# Shaping a minibinder against a MerR-type protein

How can a small protein satisfy a surface that mixes greasy side chains, exposed backbone and scattered charges? Nonpolar groups favor burial, while polar groups need new partners when they give up water. The target posing this problem is an HTH merR-type domain-containing protein from Oceanibaculum indicum.

Target sequence: MAERLNYSGDPTELQKIMRQIRHWTLSDLLHTQGRKHTGTGVSRRYRHFELQKAAILRELSHYGLQIGQFEALDKWLESIGGSARWKAAEEGTRMVFIQLSWGDQMVGFNITVDAPMVASIGLDGSYMHEYDDGTVKEHKGVGVFYSSVVVNLTRLLHRLGTE

Starting binder, 82 residues: MSENMLYLSLDPNATASIIKDGPGEYRVEVELAGGKPLAEEKLDHINEKVREAAKENPDLPDDHLANILGQVVAAELKEIFK

In silico complex, binder last:
Amino acid sequence: MAERLNYSGDPTELQKIMRQIRHWTLSDLLHTQGRKHTGTGVSRRYRHFELQKAAILRELSHYGLQIGQFEALDKWLESIGGSARWKAAEEGTRMVFIQLSWGDQMVGFNITVDAPMVASIGLDGSYMHEYDDGTVKEHKGVGVFYSSVVVNLTRLLHRLGTE
Amino acid sequence: MSENMLYLSLDPNATASIIKDGPGEYRVEVELAGGKPLAEEKLDHINEKVREAAKENPDLPDDHLANILGQVVAAELKEIFK
Repeated sequence: MAERLNYSGDPTELQKIMRQIRHWTLSDLLHTQGRKHTGTGVSRRYRHFELQKAAILRELSHYGLQIGQFEALDKWLESIGGSARWKAAEEGTRMVFIQLSWGDQMVGFNITVDAPMVASIGLDGSYMHEYDDGTVKEHKGVGVFYSSVVVNLTRLLHRLGTE
Repeated sequence: MSENMLYLSLDPNATASIIKDGPGEYRVEVELAGGKPLAEEKLDHINEKVREAAKENPDLPDDHLANILGQVVAAELKEIFK
């Protein structure tokens, strides 16, 4: 797992990645096929989905997520893994994005195709949508979310390759 | 085939999923802390609000509609746990 995530090939980065994977495994954010705690010389085994999840966790580790937000993210990823949109990302047939959005005490998670969700940041959360015929319509919101992070899932999974 | 369109977390109180069951058919699932279900009356109210919001926004693409429905659910959850 760790070597697949070490895109630079730097041995110093490899050690950091190995410690991250251990931490996430012991925190139940990554799930092994066998024993969670292994003896000396016994490697942990992970299904390909766990490698994909680890890549996402690594990208999001640049942001200051709390443990409860990582736990919610894990539950959500488990619910969408293997979905039609997830498979389209794996195959590279559609550009697929995952998005985390924050507002007050709320975190939202969504998956979109072709473009990330356009977040309108108006005073009341109103959203302006342009339809294919050029018509623009205001859709009233309630102003919950203030910021977002977007991950290009298709590109991220393509970088990992298949196995 | 049901599809999760948006997942919400109000830590530590609740999580919610907005699920599409078919064209124009949306529902909300809510789980409270400890895995307990939300009271049926409150859940029915949330689902009614979501159904109303979907009707007010016909022809909006699903990914954008999910944003509107997500705001509705988030506001209702905030009211429940204020």

All structures and outcomes here are computed, with a score for the predicted interface standing in for any laboratory measurement. Each step makes its replacements in the parent, the best binder so far.

## Step 1: L8→K

Q: L8, in the binder's first strand, rests against target M106 and F145. What does L8→K do?

A: It ranks worse, and the parent stays. No reliable bound arrangement emerges, plausibly because a charged side chain suits these nonpolar neighbors poorly.

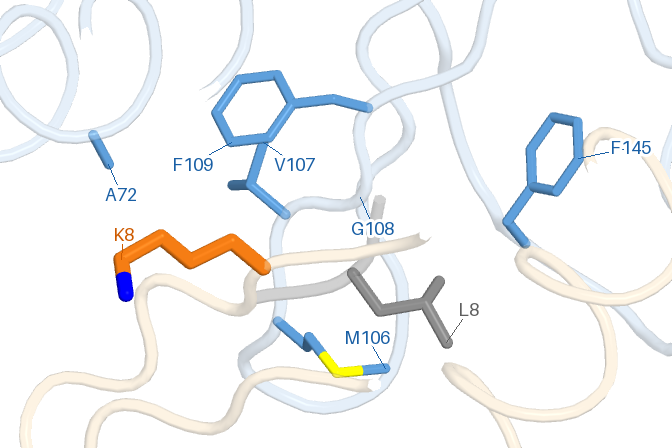
L8→K near target M106, F109 and F145, with the old side chain gray, the new one orange and target residues blue. Dashes in these pictures mark polar contacts in a single prediction; a bond that most other predictions lack is treated as absent in the text.

## Step 2: D63→L

Q: D63, in the binder's second helix, forms a salt bridge with target R85, touches T112 and hydrogen-bonds to the V113 backbone. How does D63→L compare?

A: The two are about level, so the aspartate stays. Leucine gives up both polar links but lies against target T112 and M117. Nonpolar contact may make up for what is lost.

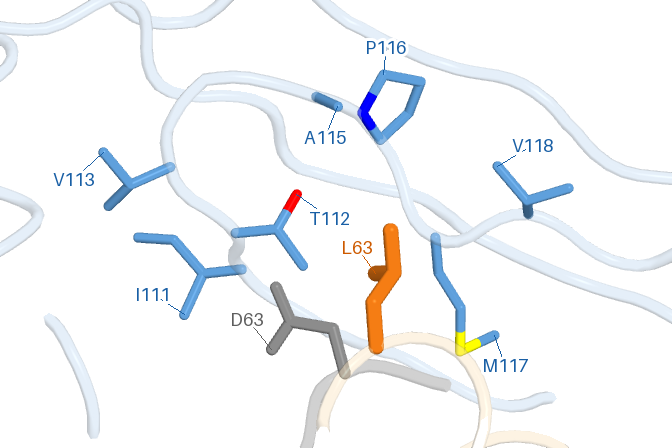
D63→L beside target T112, V113 and M117.

## Step 3: L10→Y

Q: The binder's first-strand L10 touches target Q105 and M106. What follows from L10→Y?

A: A large predicted gain, and this becomes the parent. Tyrosine reaches target G68, Q69 and A72, and its backbone pairs with V107, the partner of binder S9 in the starting design. Nearby, binder M5 meets target S79 and binder Y7 leaves target W76, while binder E3 loses its salt bridge to R85. The strand appears to slip into a new register, or alignment, perhaps because the broad ring fits well against the target helix.

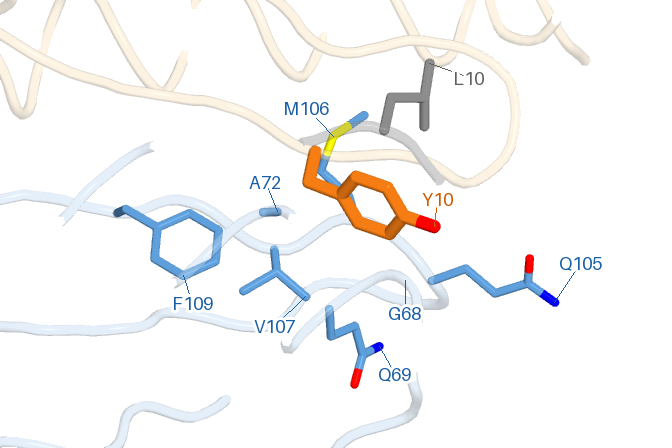
L10→Y among target G68, Q69, A72 and V107.

## Step 4: T15→V

Q: T15, in the binder's second strand, only grazes target K75. How does T15→V fare?

A: It is inferior by the score and is dropped. Valine swaps a hydroxyl for a methyl and sits more firmly against target K75. The contacts do not explain the loss.

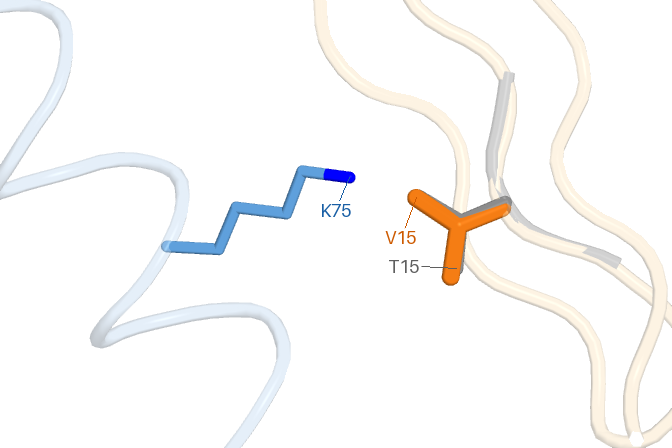
T15→V next to target K75.

## Step 5: T15→D

Q: T15→D puts a negative charge at that same binder position, near target K75. What happens?

A: This also ranks worse, so threonine remains. No lasting contact with the target forms, and binder Y7, L8 and Y10 each lose a partner. An opposite charge nearby does not guarantee a salt bridge.

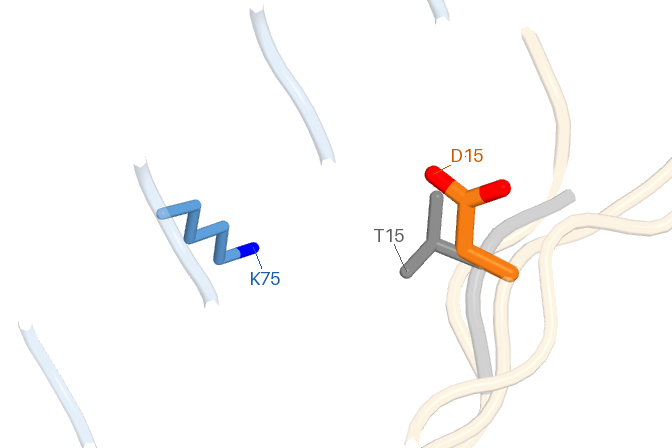
T15→D next to target K75.

## Step 6: Q71→L

Q: The binder's second-helix Q71 hydrogen-bonds to the backbone of target G125, V142 and G143, and also touches F145. What comes of Q71→L?

A: A large predicted loss, leaving the parent in place. Leucine still touches target G125 and F145, but its side chain cannot hydrogen-bond. The target's loop backbone probably needs the polar partner that the amide supplied.

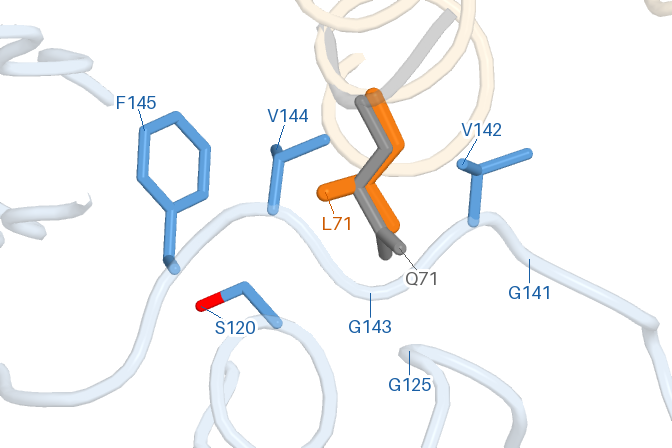
Q71→L with target G125, V142, G143 and F145.

## Step 7: L6→G and Y7→M

Q: In the binder's first strand, L6 brushes target W76, and Y7 lies on G108, F109 and N110. How do L6→G and Y7→M do together?

A: They rank far worse and are discarded. G6 makes only faint contact, while M7 meets target K75, W76 and F109. The backbone pairings of the starting design return, binder 7 with target F109 and binder 9 with V107. The strand seems to slide back, though neither replacement can be singled out.

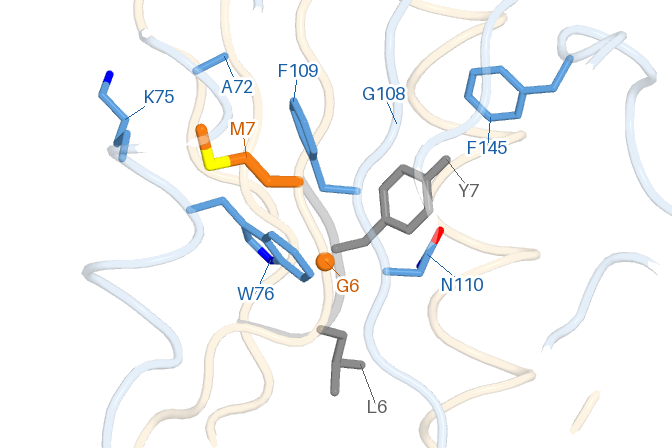
L6→G and Y7→M near target K75, W76, F109 and N110.

## Step 8: L6→G and R51→K

Q: Binder L6 skims target W76, while first-helix R51 has no regular target partner. What is the effect of L6→G with R51→K?

A: The pair is far inferior by the score, and the parent stands. K51 stays clear of the target and G6 hardly engages it, but binder M5 leaves target S79 and binder Y7 returns to target W76. Glycine, common to both this step and the previous one, is the likelier cause: its flexibility may unsettle the strand.

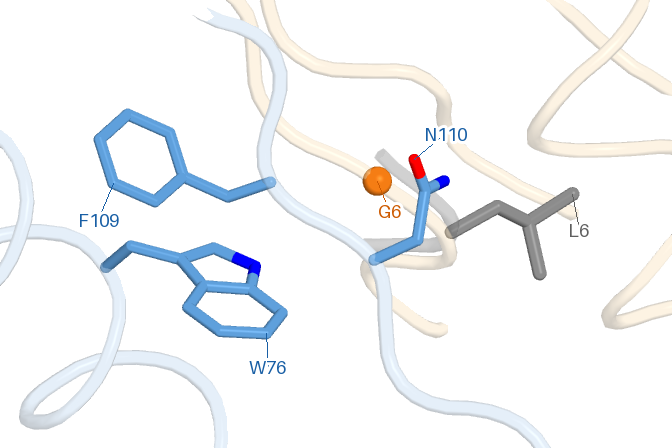
L6→G near target W76, F109 and N110.

## Step 9: Y7→M and H64→F

Q: Binder Y7 covers target G108, F109 and N110. Second-helix H64 touches target M117 and hydrogen-bonds to Y127 and H129. Where do Y7→M and H64→F rank?

A: Worse than the parent, so the pair is set aside. M7 trades target F109 for F145. F64 loses the hydrogen bonds but contacts target T112, A115, M117, Y127 and H129. Binder Q71 also loses its bond to target G125. Either replacement could be responsible.

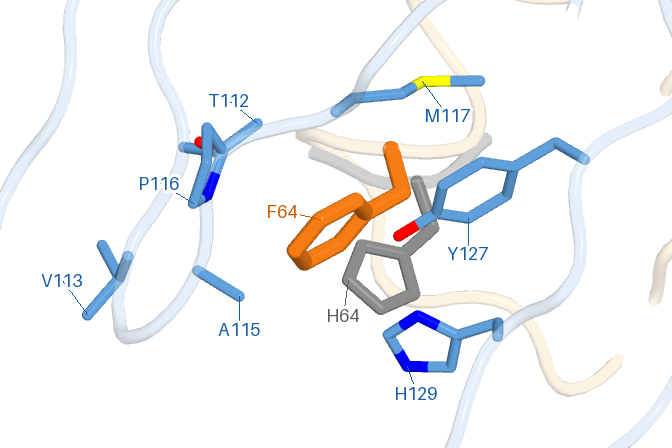
H64→F among target T112, A115, M117, Y127 and H129.

## Step 10: T15→I and K78→L

Q: Binder T15 lightly touches target K75, and second-helix K78 forms a salt bridge with target D104 while resting on M106. What do T15→I and K78→L yield?

A: Essentially a tie, and neither is kept. I15 leans on target K75, and L78 on M106 and V144. Nonpolar contact may offset the missing salt bridge, although the two replacements could also mask each other.

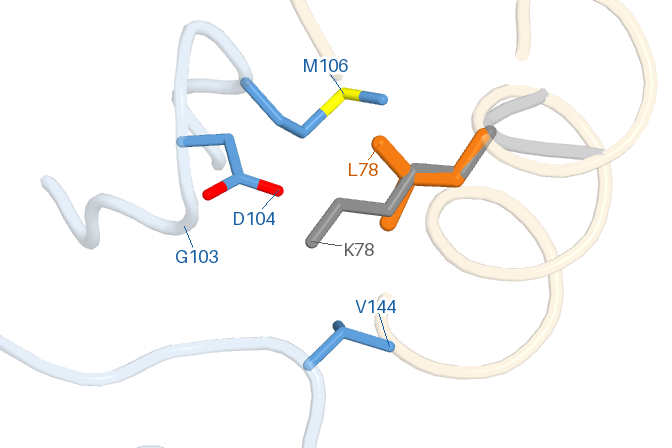
K78→L beside target D104, M106 and V144.

## Step 11: P58→L

Q: P58, in a binder loop, makes a backbone hydrogen bond to target Y131. Does P58→L matter?

A: The ranking hardly moves, and proline stays. Leucine finds no steady partner, but binder D59 picks up a hydrogen bond to target Y131 and a salt bridge with K137. The loop seems able to exchange one set of contacts for another.

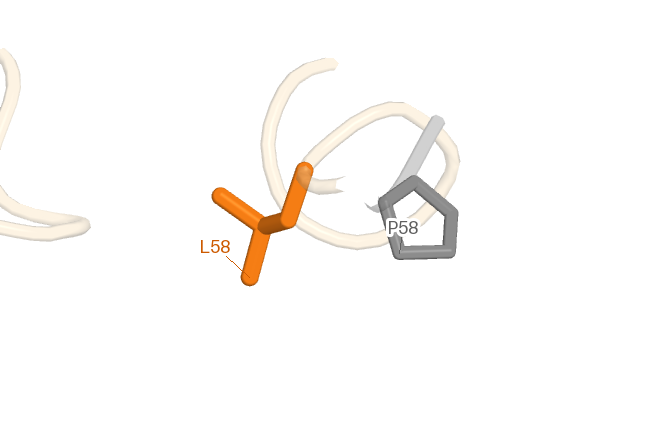
P58→L, with no target residue close enough to be drawn.

## Step 12: Q71→Y

Q: Binder Q71 bonds to the backbone of target G125, V142 and G143. How does Q71→Y, which offers a ring and a hydroxyl, perform?

A: It ranks far worse and is not kept. Tyrosine contacts target I121, V142 and F145 but makes none of those hydrogen bonds. As with leucine, packing apparently cannot substitute for a well-placed amide.

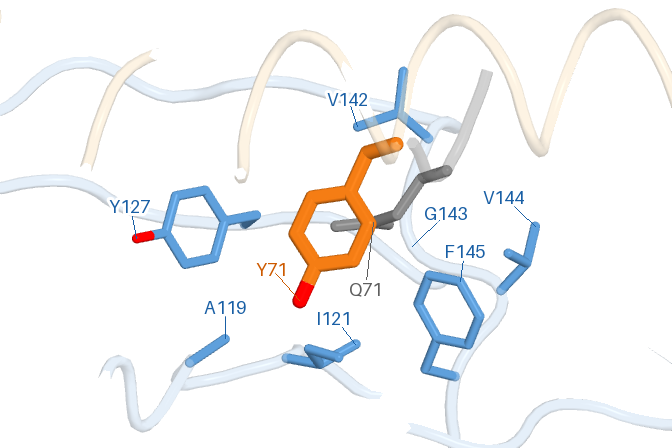
Q71→Y with target I121, V142, G143 and F145.

## Step 13: A53→K and H64→F

Q: The binder's first-helix A53 has no steady target contact, while H64 touches target M117 and bonds to Y127 and H129. What results from A53→K with H64→F?

A: The pair is superior by the score, and both enter the new parent. K53 hydrogen-bonds to the backbone of target K140, and F64 nestles among T112, M117, Y127 and H129. Binder D63 gains a salt bridge to target R85, and binder N67 a hydrogen bond to N110. Lysine's reach and phenylalanine's nonpolar face may both help. Neither is tested alone, but the contrast with step 9 casts suspicion there on Y7→M.

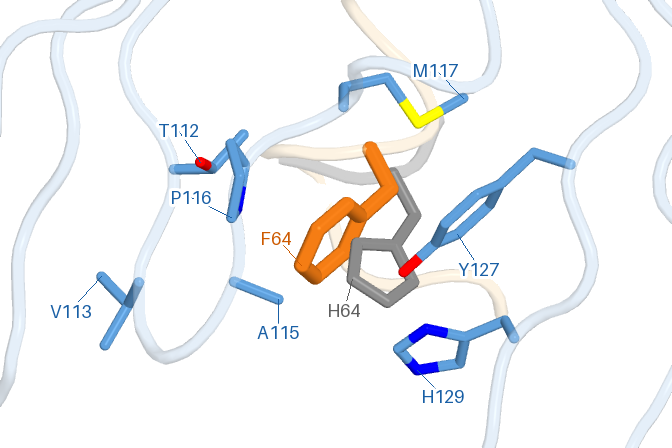
H64→F among target T112, M117, Y127 and H129.

## Step 14: M5→L

Q: M5, in the loop before the binder's first strand, lies against target S79. How does M5→L turn out?

A: The predicted loss is large, so methionine stays. Leucine leaves target S79 and only brushes F109 and N110. Starting contacts reappear, binder E3 with target R85 and binder L6 with N110. Methionine's longer, unbranched side chain may help hold the shifted strand in place.

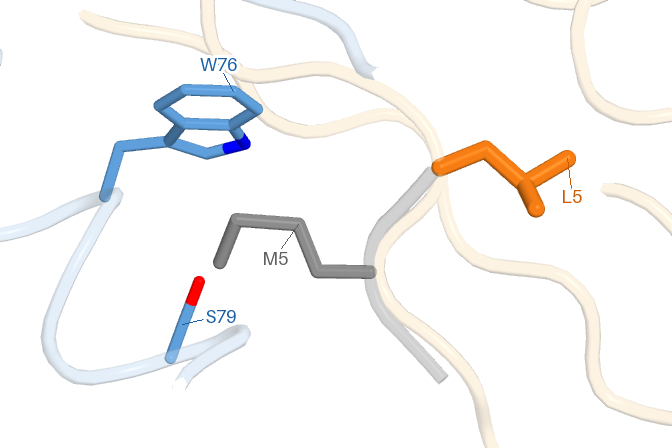
M5→L near target W76 and S79.

## Step 15: Y10→M and D63→S

Q: Binder Y10 contacts target G68, Q69, A72 and V107, while binder D63 engages target R85, T112 and V113. What do Y10→M and D63→S bring?

A: They rank far worse, with no dependable pose, and are dropped. Since position 63 tolerated leucine in an earlier parent, losing the ring is the stronger suspect, but serine may contribute.

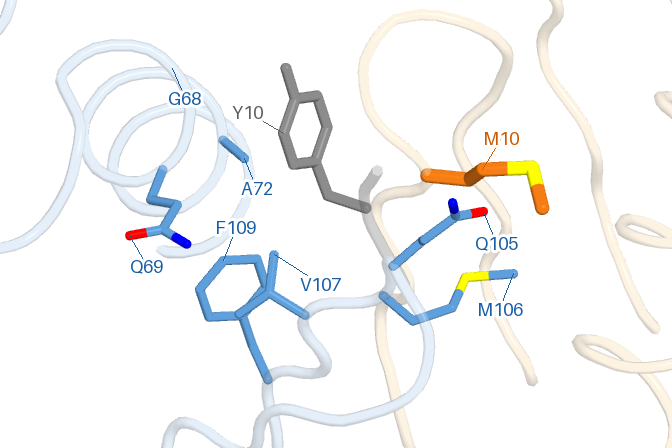
Y10→M among target G68, Q69, A72 and V107.

## Step 16: Y7→P and D62→A

Q: Binder Y7 sits on target G108, F109 and N110, and second-helix D62 is barely in reach of target R85. How do Y7→P and D62→A compare with the parent?

A: They are far inferior, and the parent is retained. The binder has no convincing placement. Proline removes the ring and a backbone NH and fits strands poorly, making it the probable cause, though it is not isolated.

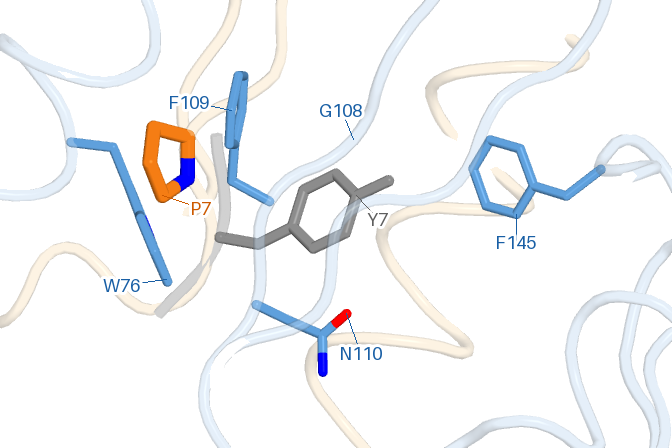
Y7→P laid onto the parent's pose, near target G108, F109 and N110.

## Step 17: L60→A and K78→E

Q: The binder's loop residue L60 touches target Y127, H129 and H139, and binder K78 pairs with target D104. What do L60→A and K78→E do?

A: The result is a predicted loss, and neither carries forward. A60 keeps only target H139, while E78 places a negative charge beside the negative D104. Reduced packing and repulsion are both plausible costs.

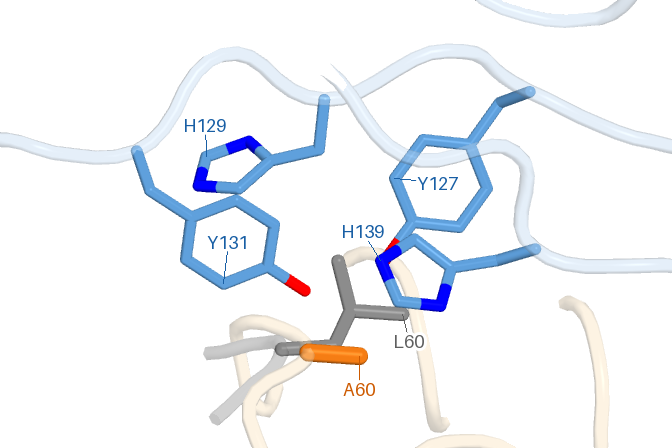
L60→A beside target Y127, H129 and H139.

## Step 18: N67→D

Q: The binder's second-helix N67 hydrogen-bonds to target N110 and touches M117. What is the outcome of N67→D?

A: It ranks worse, so asparagine stays. Aspartate keeps target M117 but bonds to S120 instead of N110, and binder F64 and I68 each lose a contact. A neutral amide, able to donate as well as accept hydrogen bonds, probably suits this partly nonpolar spot better than a charge.

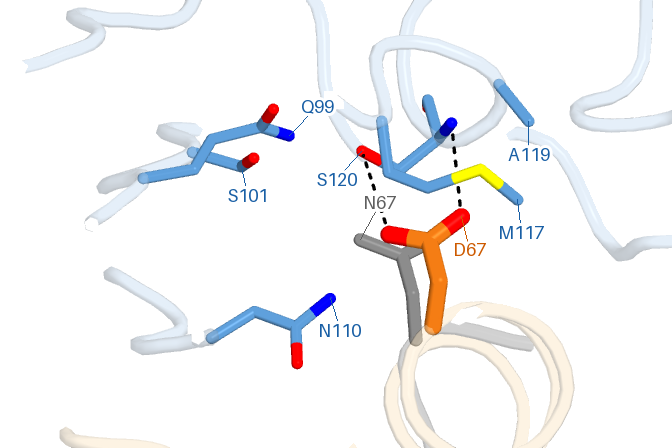
N67→D among target N110, M117 and S120.

## The resulting design

The overall best carries L10→Y, A53→K and H64→F. It ranks far better than the start, and its interface is predicted with confidence.

Final sequence: MSENMLYLSYDPNATASIIKDGPGEYRVEVELAGGKPLAEEKLDHINEKVREKAKENPDLPDDFLANILGQVVAAELKEIFK

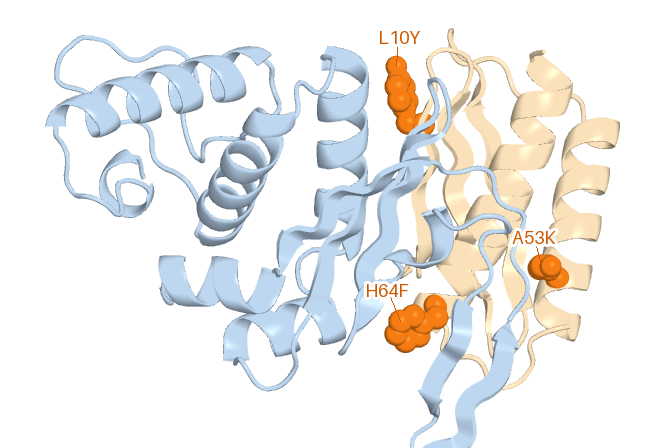
The final complex, with the target pale blue, the binder pale orange and the side chains that differ from the start as orange spheres.

## What this target wants

The predictions favor a binder strand paired with the backbone of target V107 and F109. Tyrosine at binder position 10, against target G68, Q69 and A72, gives the clearest gain. They also favor retaining binder M5, L6, Y7 and L8, where the replacements tried all rank worse, alone or in pairs.

On the binder's second helix, the predictions favor neutral amides: Q71 for the backbone of target G125, V142 and G143, and N67 for target N110. Binder F64, against target M117, Y127 and H129, is favored in combination with K53, which reaches the backbone of target K140. Binder L60 covers the neighboring target rings and seems worth keeping. Positions 58 and 63, and perhaps 78, tolerate leucine without a predicted gain.

The predictions argue against lysine at binder position 8, leucine at 5, valine or aspartate at 15, aspartate at 67, and leucine or tyrosine at 71. Less directly, paired replacements warn against glycine or proline in the first strand and a negative charge facing target D104.